The target was a DUF721 domain-containing protein from Barnesiella.

Target sequence, possibly a single domain of the protein: MQRKETQSIGDILDEILQTQKLDIGLDGARARQAWQETMGEVVAQYTEQLSYEKGTLIVTLTSAILRNELFMCRSQIIQKLNDKIGRQTIQNIIFK

Starting nanobody, numbered sequentially along the chain: EVQLVESGGGLVQAGGSLRLSCVASGITSNIKIAAWYRQPPGNERDWVATIMRDLPMYADSVKGRFTVSRDNAKNTLYLQMNSLEPEDTATYYCWDPLREIWGQGTLVTVSS

Predicted starting complex, target first:
Amino acid sequence: MQRKETQSIGDILDEILQTQKLDIGLDGARARQAWQETMGEVVAQYTEQLSYEKGTLIVTLTSAILRNELFMCRSQIIQKLNDKIGRQTIQNIIFK
Amino acid sequence: EVQLVESGGGLVQAGGSLRLSCVASGITSNIKIAAWYRQPPGNERDWVATIMRDLPMYADSVKGRFTVSRDNAKNTLYLQMNSLEPEDTATYYCWDPLREIWGQGTLVTVSS
Repeated sequence: MQRKETQSIGDILDEILQTQKLDIGLDGARARQAWQETMGEVVAQYTEQLSYEKGTLIVTLTSAILRNELFMCRSQIIQKLNDKIGRQTIQNIIFK
Repeated sequence: EVQLVESGGGLVQAGGSLRLSCVASGITSNIKIAAWYRQPPGNERDWVATIMRDLPMYADSVKGRFTVSRDNAKNTLYLQMNSLEPEDTATYYCWDPLREIWGQGTLVTVSS
């Protein structure tokens, strides 16, 4: 199972695919990190759960009043989170 | 008891500017999240702007004209309003969504 002295086209393609899979797998962690860094510790304190799936960040908040306030700002929050990440990772936020 | 007190309202000509202040009293810690709302005469309160930490966000109708900021040392929230239009005439309220407190409001009248 020794790596060969030269890479085949198949080896190069496998490496590219693995790198892309790693980037996609990290999008959830990047989105959650961006939430904490952008929204601050107080909002994070009220954040019960964060999950990410296929461009959607799902945020469960312990305060209905705070949830309503953040919903007013939803599109700008998406923009700020993506700016923090450096790519268009988040397309939508669902507040619960 | 925690109170929010707005000031800085008044009569201004269209195209003019005003700076509103909201001072929080009775609080030993800084306000972390705050918002400005406005209520035009005879209408419902409309969202104007929210600031979280140092992240300001605005309603489309005021974006580019209004700037929200705060001074943590003075426990004060500001709303700088530029290029005012008659449609901006309203009572302006500051709002702390975590403590669920409204200020008493300050009237802004923009004449043409």

All structures and effects on binding described here were inferred from computational predictions, not measured.

The first candidate had tryptophan in place of Ile33, a CDR1 residue resting on the target's Val43, and phenylalanine in place of Tyr58, whose CDR2 backbone hydrogen-bonded to the target's Gln76. Placed in the starting design, these changes left predicted binding about where it was. Trp33 also reached the target's Leu66 and Leu70, and Phe58 kept the backbone bond. The binder's Thr50, however, lost its hold on the target's Glu69 and Cys73, perhaps cancelling the gain. Neither change was kept.

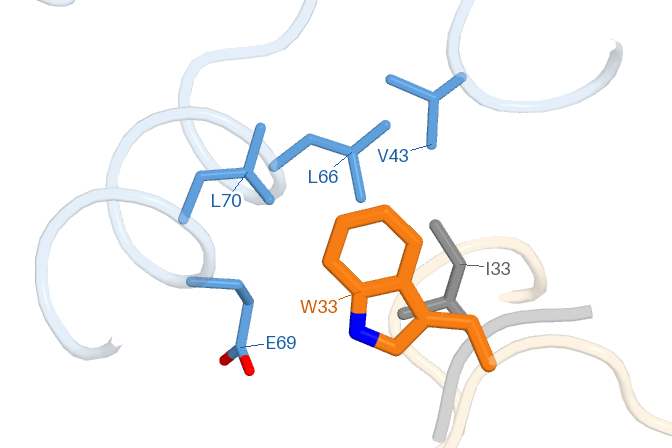
Tryptophan in place of Ile33 near Val43, Leu66, Glu69 and Leu70, with the old side chain gray, the new one orange and target residues blue. Each close-up shows one of several predicted models, with close polar atoms joined by dashes; a bond that most other predictions lack is treated as absent in the text.

The next candidate combined glutamine in place of Tyr58 with aspartate in place of Glu100, which lay in CDR3 against the target's Ile65. In this variant, the predicted interaction was greatly weakened. No reliable pose emerged, so the loss could not be traced to either the missing ring or the shortened acid.

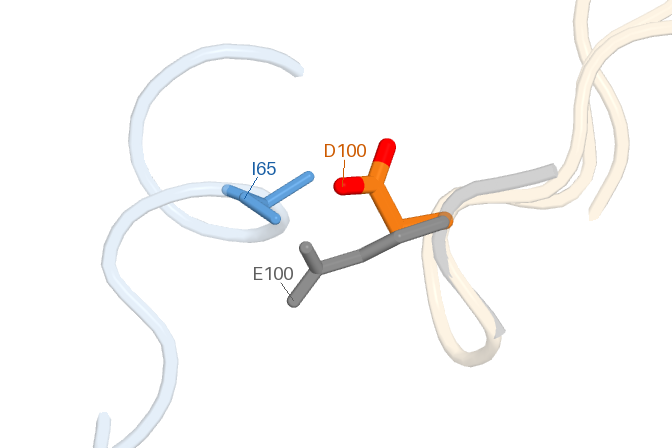
Aspartate in place of Glu100, with the target's Ile65.

Valine was then tried in place of Met52, a CDR2 residue touching the target's Met39 and Leu70. Predicted affinity fell sharply, and the complex could not be modelled with confidence. Short, branched valine probably lacked methionine's reach and offered no polar group to compensate.

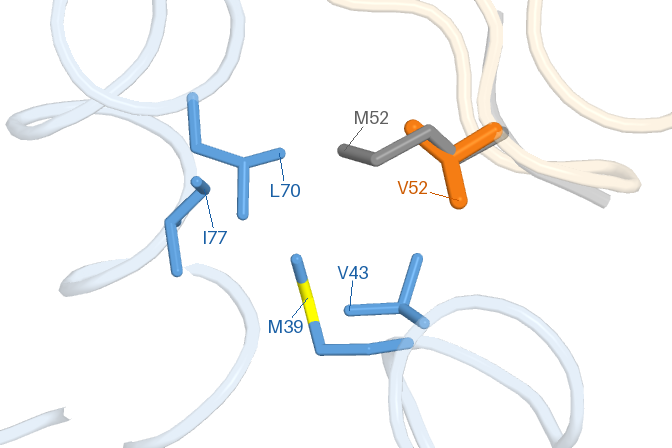
Valine in place of Met52, laid onto the earlier pose near the target's Met39, Val43, Leu70 and Ile77.

Another candidate carried aspartate in place of Lys32 in CDR1 and valine in place of Pro97 in CDR3, where the old residues touched the target's Val42 and Glu69, respectively. Its predicted binding outperformed the starting design, and it became the running best. Both contacts persisted, while the binder's Met57 gained the target's Ile77 and its Trp95 loosened from Ile65 and Glu69. Charge reversal near the target's Glu41 or a less constrained CDR3 may have helped, but the two changes were not separated.

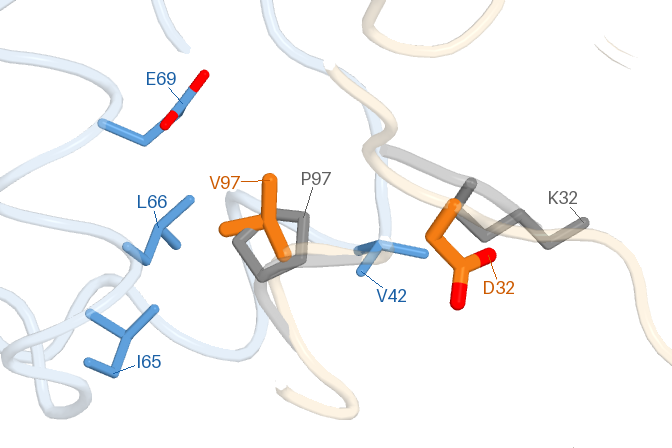
Valine in place of Pro97 and aspartate in place of Lys32, with the target's Val42, Ile65, Leu66 and Glu69.

Glutamine in place of Leu55, which met the target's Lys80 from CDR2, was paired with isoleucine in place of Leu98, which met its Tyr46 and Leu66 from CDR3. Against the running best, the computed outcome was essentially flat, and neither was adopted. Gln55 still touched Lys80, and Ile98 kept Tyr46 while trading Leu66 for Val42. A similar branched hydrocarbon apparently served this nonpolar patch about as well.

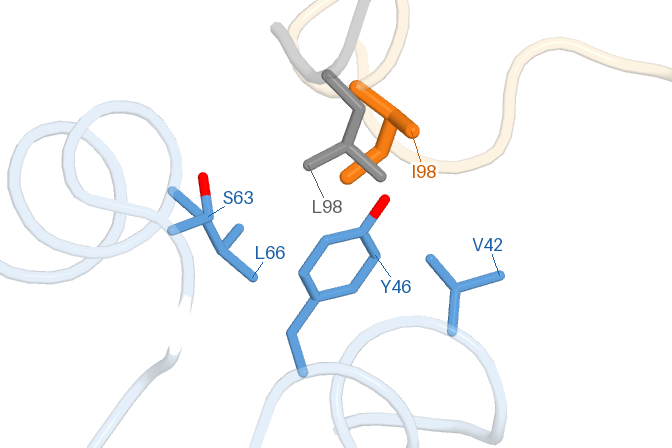
Isoleucine in place of Leu98, with the target's Val42, Tyr46, Ser63 and Leu66.

Serine in place of Leu98 and glycine in place of Glu100 altered the CDR3 residues facing the target's Tyr46, Leu66 and Ile65. Introduced into the running best, they shifted predicted binding very unfavorably. Ser98 only grazed Tyr46, as Gly100 did Ile65, suggesting that together they left too little side chain to cover these helical surfaces.

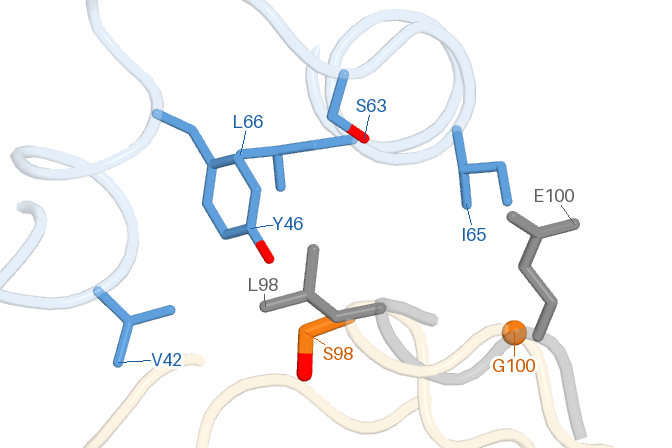
Serine in place of Leu98 and glycine in place of Glu100, with the target's Val42, Tyr46, Ile65 and Leu66.

Glycine in place of Val97 removed a side chain lying against the target's Glu69. The modelled interaction was much weaker, with no dependable pose. Lost packing and a floppier CDR3 were both plausible causes.

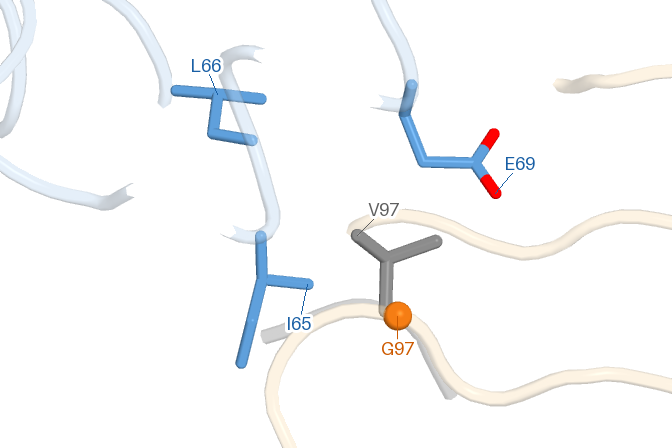
Glycine in place of Val97, with the target's Ile65, Leu66 and Glu69.

The binder next received both valine in place of Met52 and glycine in place of Val97, at its contacts with the target's Met39, Leu70 and Glu69. Expected affinity dropped steeply. Val52 retained Met39 but not Leu70, and Gly97 made no stable contact, consistent with the cost of each change alone.

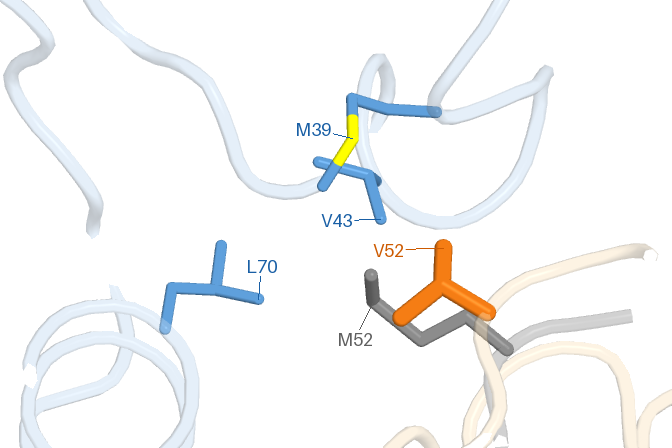
Valine in place of Met52, with the target's Met39, Val43 and Leu70.

A further candidate had glutamine in place of Met57, which spanned the target's Cys73, Gln76 and Ile77 from CDR2, and methionine in place of Trp95, which only brushed Ile65 and Glu69 from CDR3. Its predicted binding fell far short of the running best, and its pose was uncertain. An amide may have suited that partly nonpolar surface poorly, or the tryptophan may have been supporting the loop.

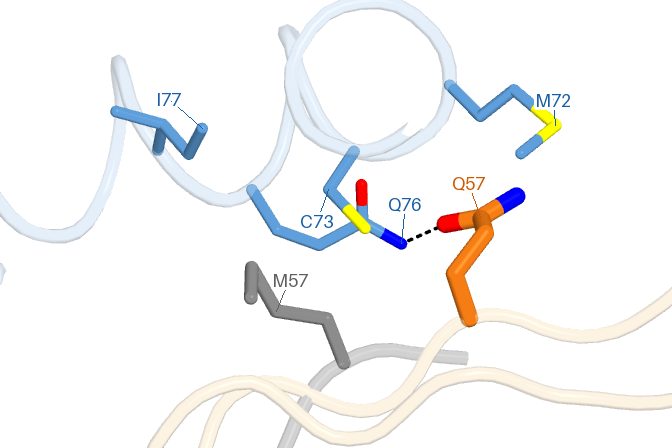
Glutamine in place of Met57, with the target's Met72, Cys73, Gln76 and Ile77.

Methionine in place of Leu98 and leucine in place of Glu100 revisited the positions facing the target's Tyr46, Leu66 and Ile65. The computed outcome was strongly negative for binding. All these contacts survived, so they did not explain the result.

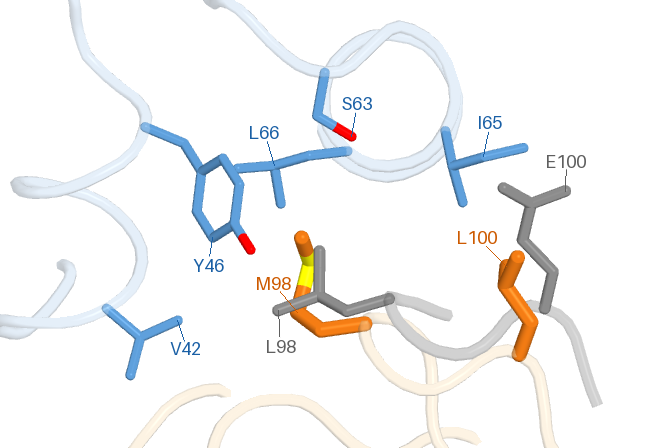
Methionine in place of Leu98 and leucine in place of Glu100, with the target's Tyr46, Ile65 and Leu66.

Arginine in place of Leu98 put a charge where leucine had touched the target's Tyr46 and Leu66. In the running best, it shifted predicted binding unfavorably. Arg98 kept only Tyr46, probably because a long, charged side chain fitted the nonpolar patch poorly.

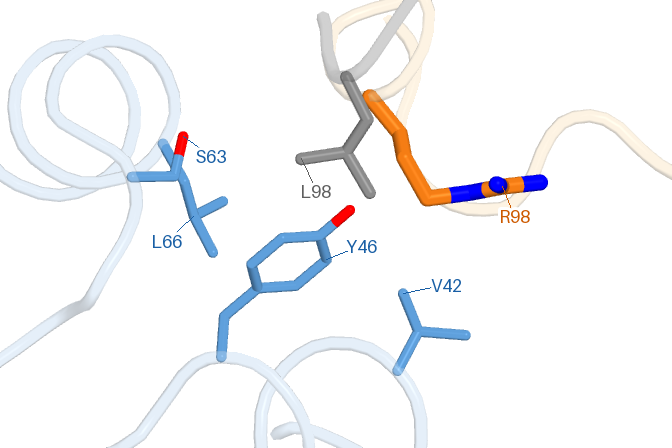
Arginine in place of Leu98, with the target's Val42, Tyr46 and Leu66.

Leucine in place of Ile31, a CDR1 residue with no lasting target contact, came with phenylalanine in place of Met57, which lay on the target's Cys73, Gln76 and Ile77. The predicted interaction was strengthened, and both changes entered the running best. Phe57 held those contacts and added Lys80, although the binder's Met52 lost the target's Met39. Leu31 still made no steady contact. A broad ring lying along the helix was a plausible explanation, but neither change was tested alone.

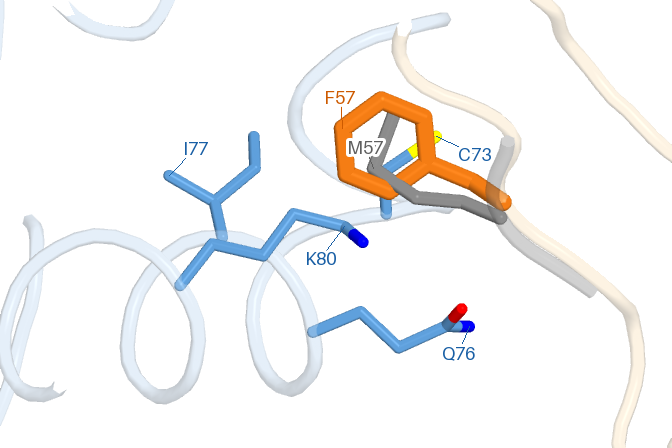
Phenylalanine in place of Met57, with the target's Cys73, Gln76, Ile77 and Lys80.

The binder was then given asparagine in place of Met52, which by now rested only on the target's Leu70. Its predicted affinity rose, making this the running best. Asn52 hydrogen-bonded to the backbone of the target's Met39, and the binder's Tyr37 and Val97 gained packing against Glu69 and Leu66, respectively. The amide probably anchored CDR2 at the end of a target helix, where backbone groups tend to be available, in a way valine could not.

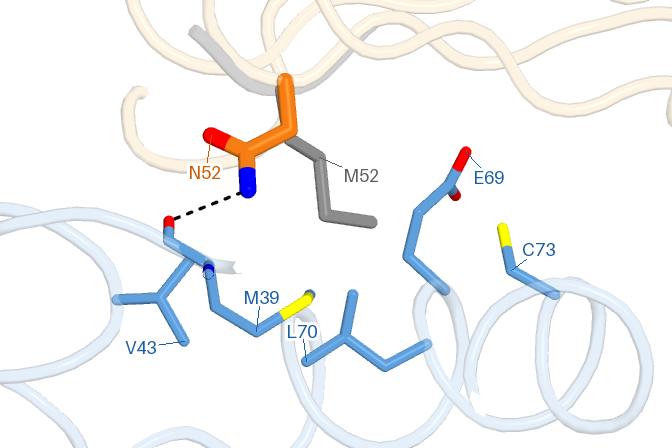
Asparagine in place of Met52, with the target's Met39, Val43, Glu69, Leu70 and Cys73.

Another candidate had glycine in place of both Asp32, which touched the target's Val42, and Asn52, which bonded to its Met39 backbone. In the prediction, it underperformed the running best by a wide margin. Gly32 scarcely reached Val42 and Gly52 had no persistent contact, so lost anchoring and added loop flexibility may both have contributed.

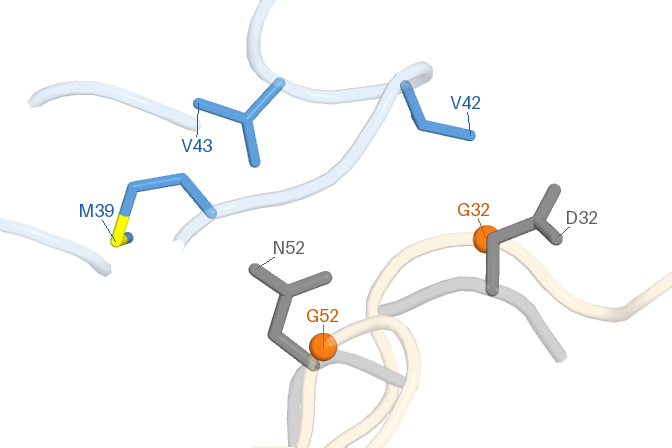
Glycine in place of Asn52 and Asp32, with the target's Met39, Val42 and Val43.

Histidine was tried in place of Val97, which sat against the target's Leu66 and Glu69. The computed outcome was negative for binding. His97 kept both contacts, added Ile65 and hydrogen-bonded to Glu69 and, through a backbone bond, to Tyr46. Yet the binder's Thr50 lost its packing on Glu69 and Cys73, and its Leu98 left Tyr46, suggesting that the larger ring displaced useful neighbors.

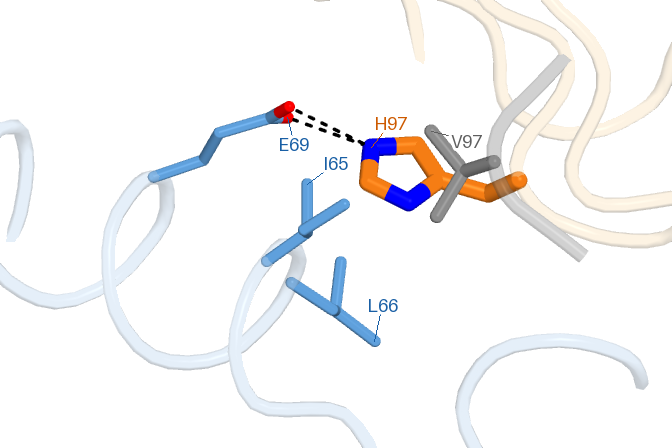
Histidine in place of Val97, with the old binder laid onto the new pose near the target's Ile65, Leu66 and Glu69.

Leucine in place of Ala35 enlarged a CDR1 residue that only skimmed the target's Glu69. Added to the running best, it made predicted binding much poorer. Leu35 pressed against Glu69, but the binder's Tyr37 and Thr50 lost their packing there, and Thr50 its hydrogen bond. The nonpolar bulk probably crowded the glutamate away from its partners.

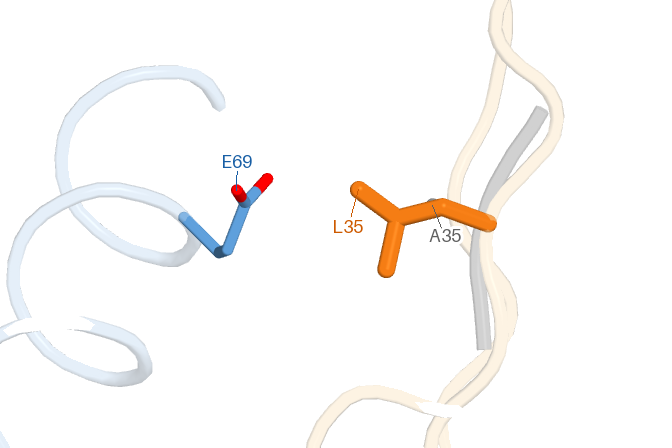
Leucine in place of Ala35, with the target's Glu69.

Tyrosine was tried in place of Leu98, again at the contact with the target's Tyr46 and Leu66. The predicted interaction was weakened. Like arginine, Tyr98 kept Tyr46 but lost Leu66, perhaps because its ring could not settle where leucine had.

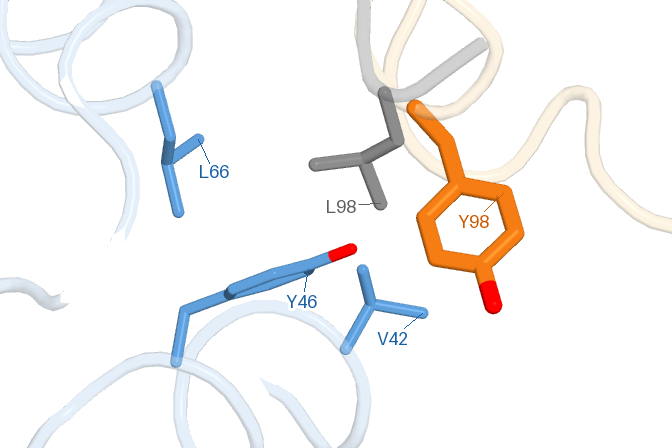
Tyrosine in place of Leu98, with the target's Val42, Tyr46 and Leu66.

The best design overall carried Leu31, Asp32, Asn52, Phe57 and Val97. It was predicted to bind far better than the starting nanobody, with a confidently modelled interface.

Final sequence: EVQLVESGGGLVQAGGSLRLSCVASGITSNLDIAAWYRQPPGNERDWVATINRDLPFYADSVKGRFTVSRDNAKNTLYLQMNSLEPEDTATYYCWDVLREIWGQGTLVTVSS

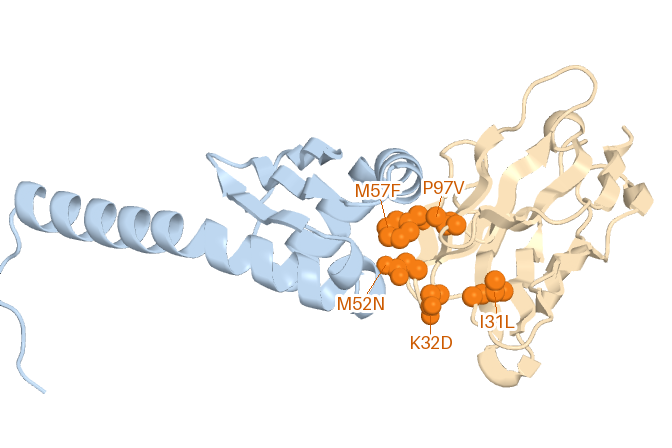
The final complex, with the target pale blue, the binder pale orange and side chains differing from the start shown as orange spheres.

The predictions favored a binder that hydrogen-bonded to the target's Glu69 through framework Tyr37 and CDR2 Thr50, with a small residue at position 35 leaving room and Trp47 covering the target's Met72 and Cys73. In CDR2, they favored an amide at 52 to bond with the target's Met39 backbone and, less certainly, an aromatic ring at 57 along the helix from Cys73 to Lys80, beside the backbone bond from binder position 58 to Gln76. In CDR3, compact branched hydrocarbons at 97 and 98 suited the target's Tyr46, Leu66 and Glu69. The binder's Asp32 on Val42 and Glu100 on Ile65 belonged to the favored interface, though neither position was changed alone. The predictions disfavored valine at 52, glycine or histidine at 97, arginine or tyrosine at 98, and added bulk that gained contacts at the expense of those around the target's Glu69.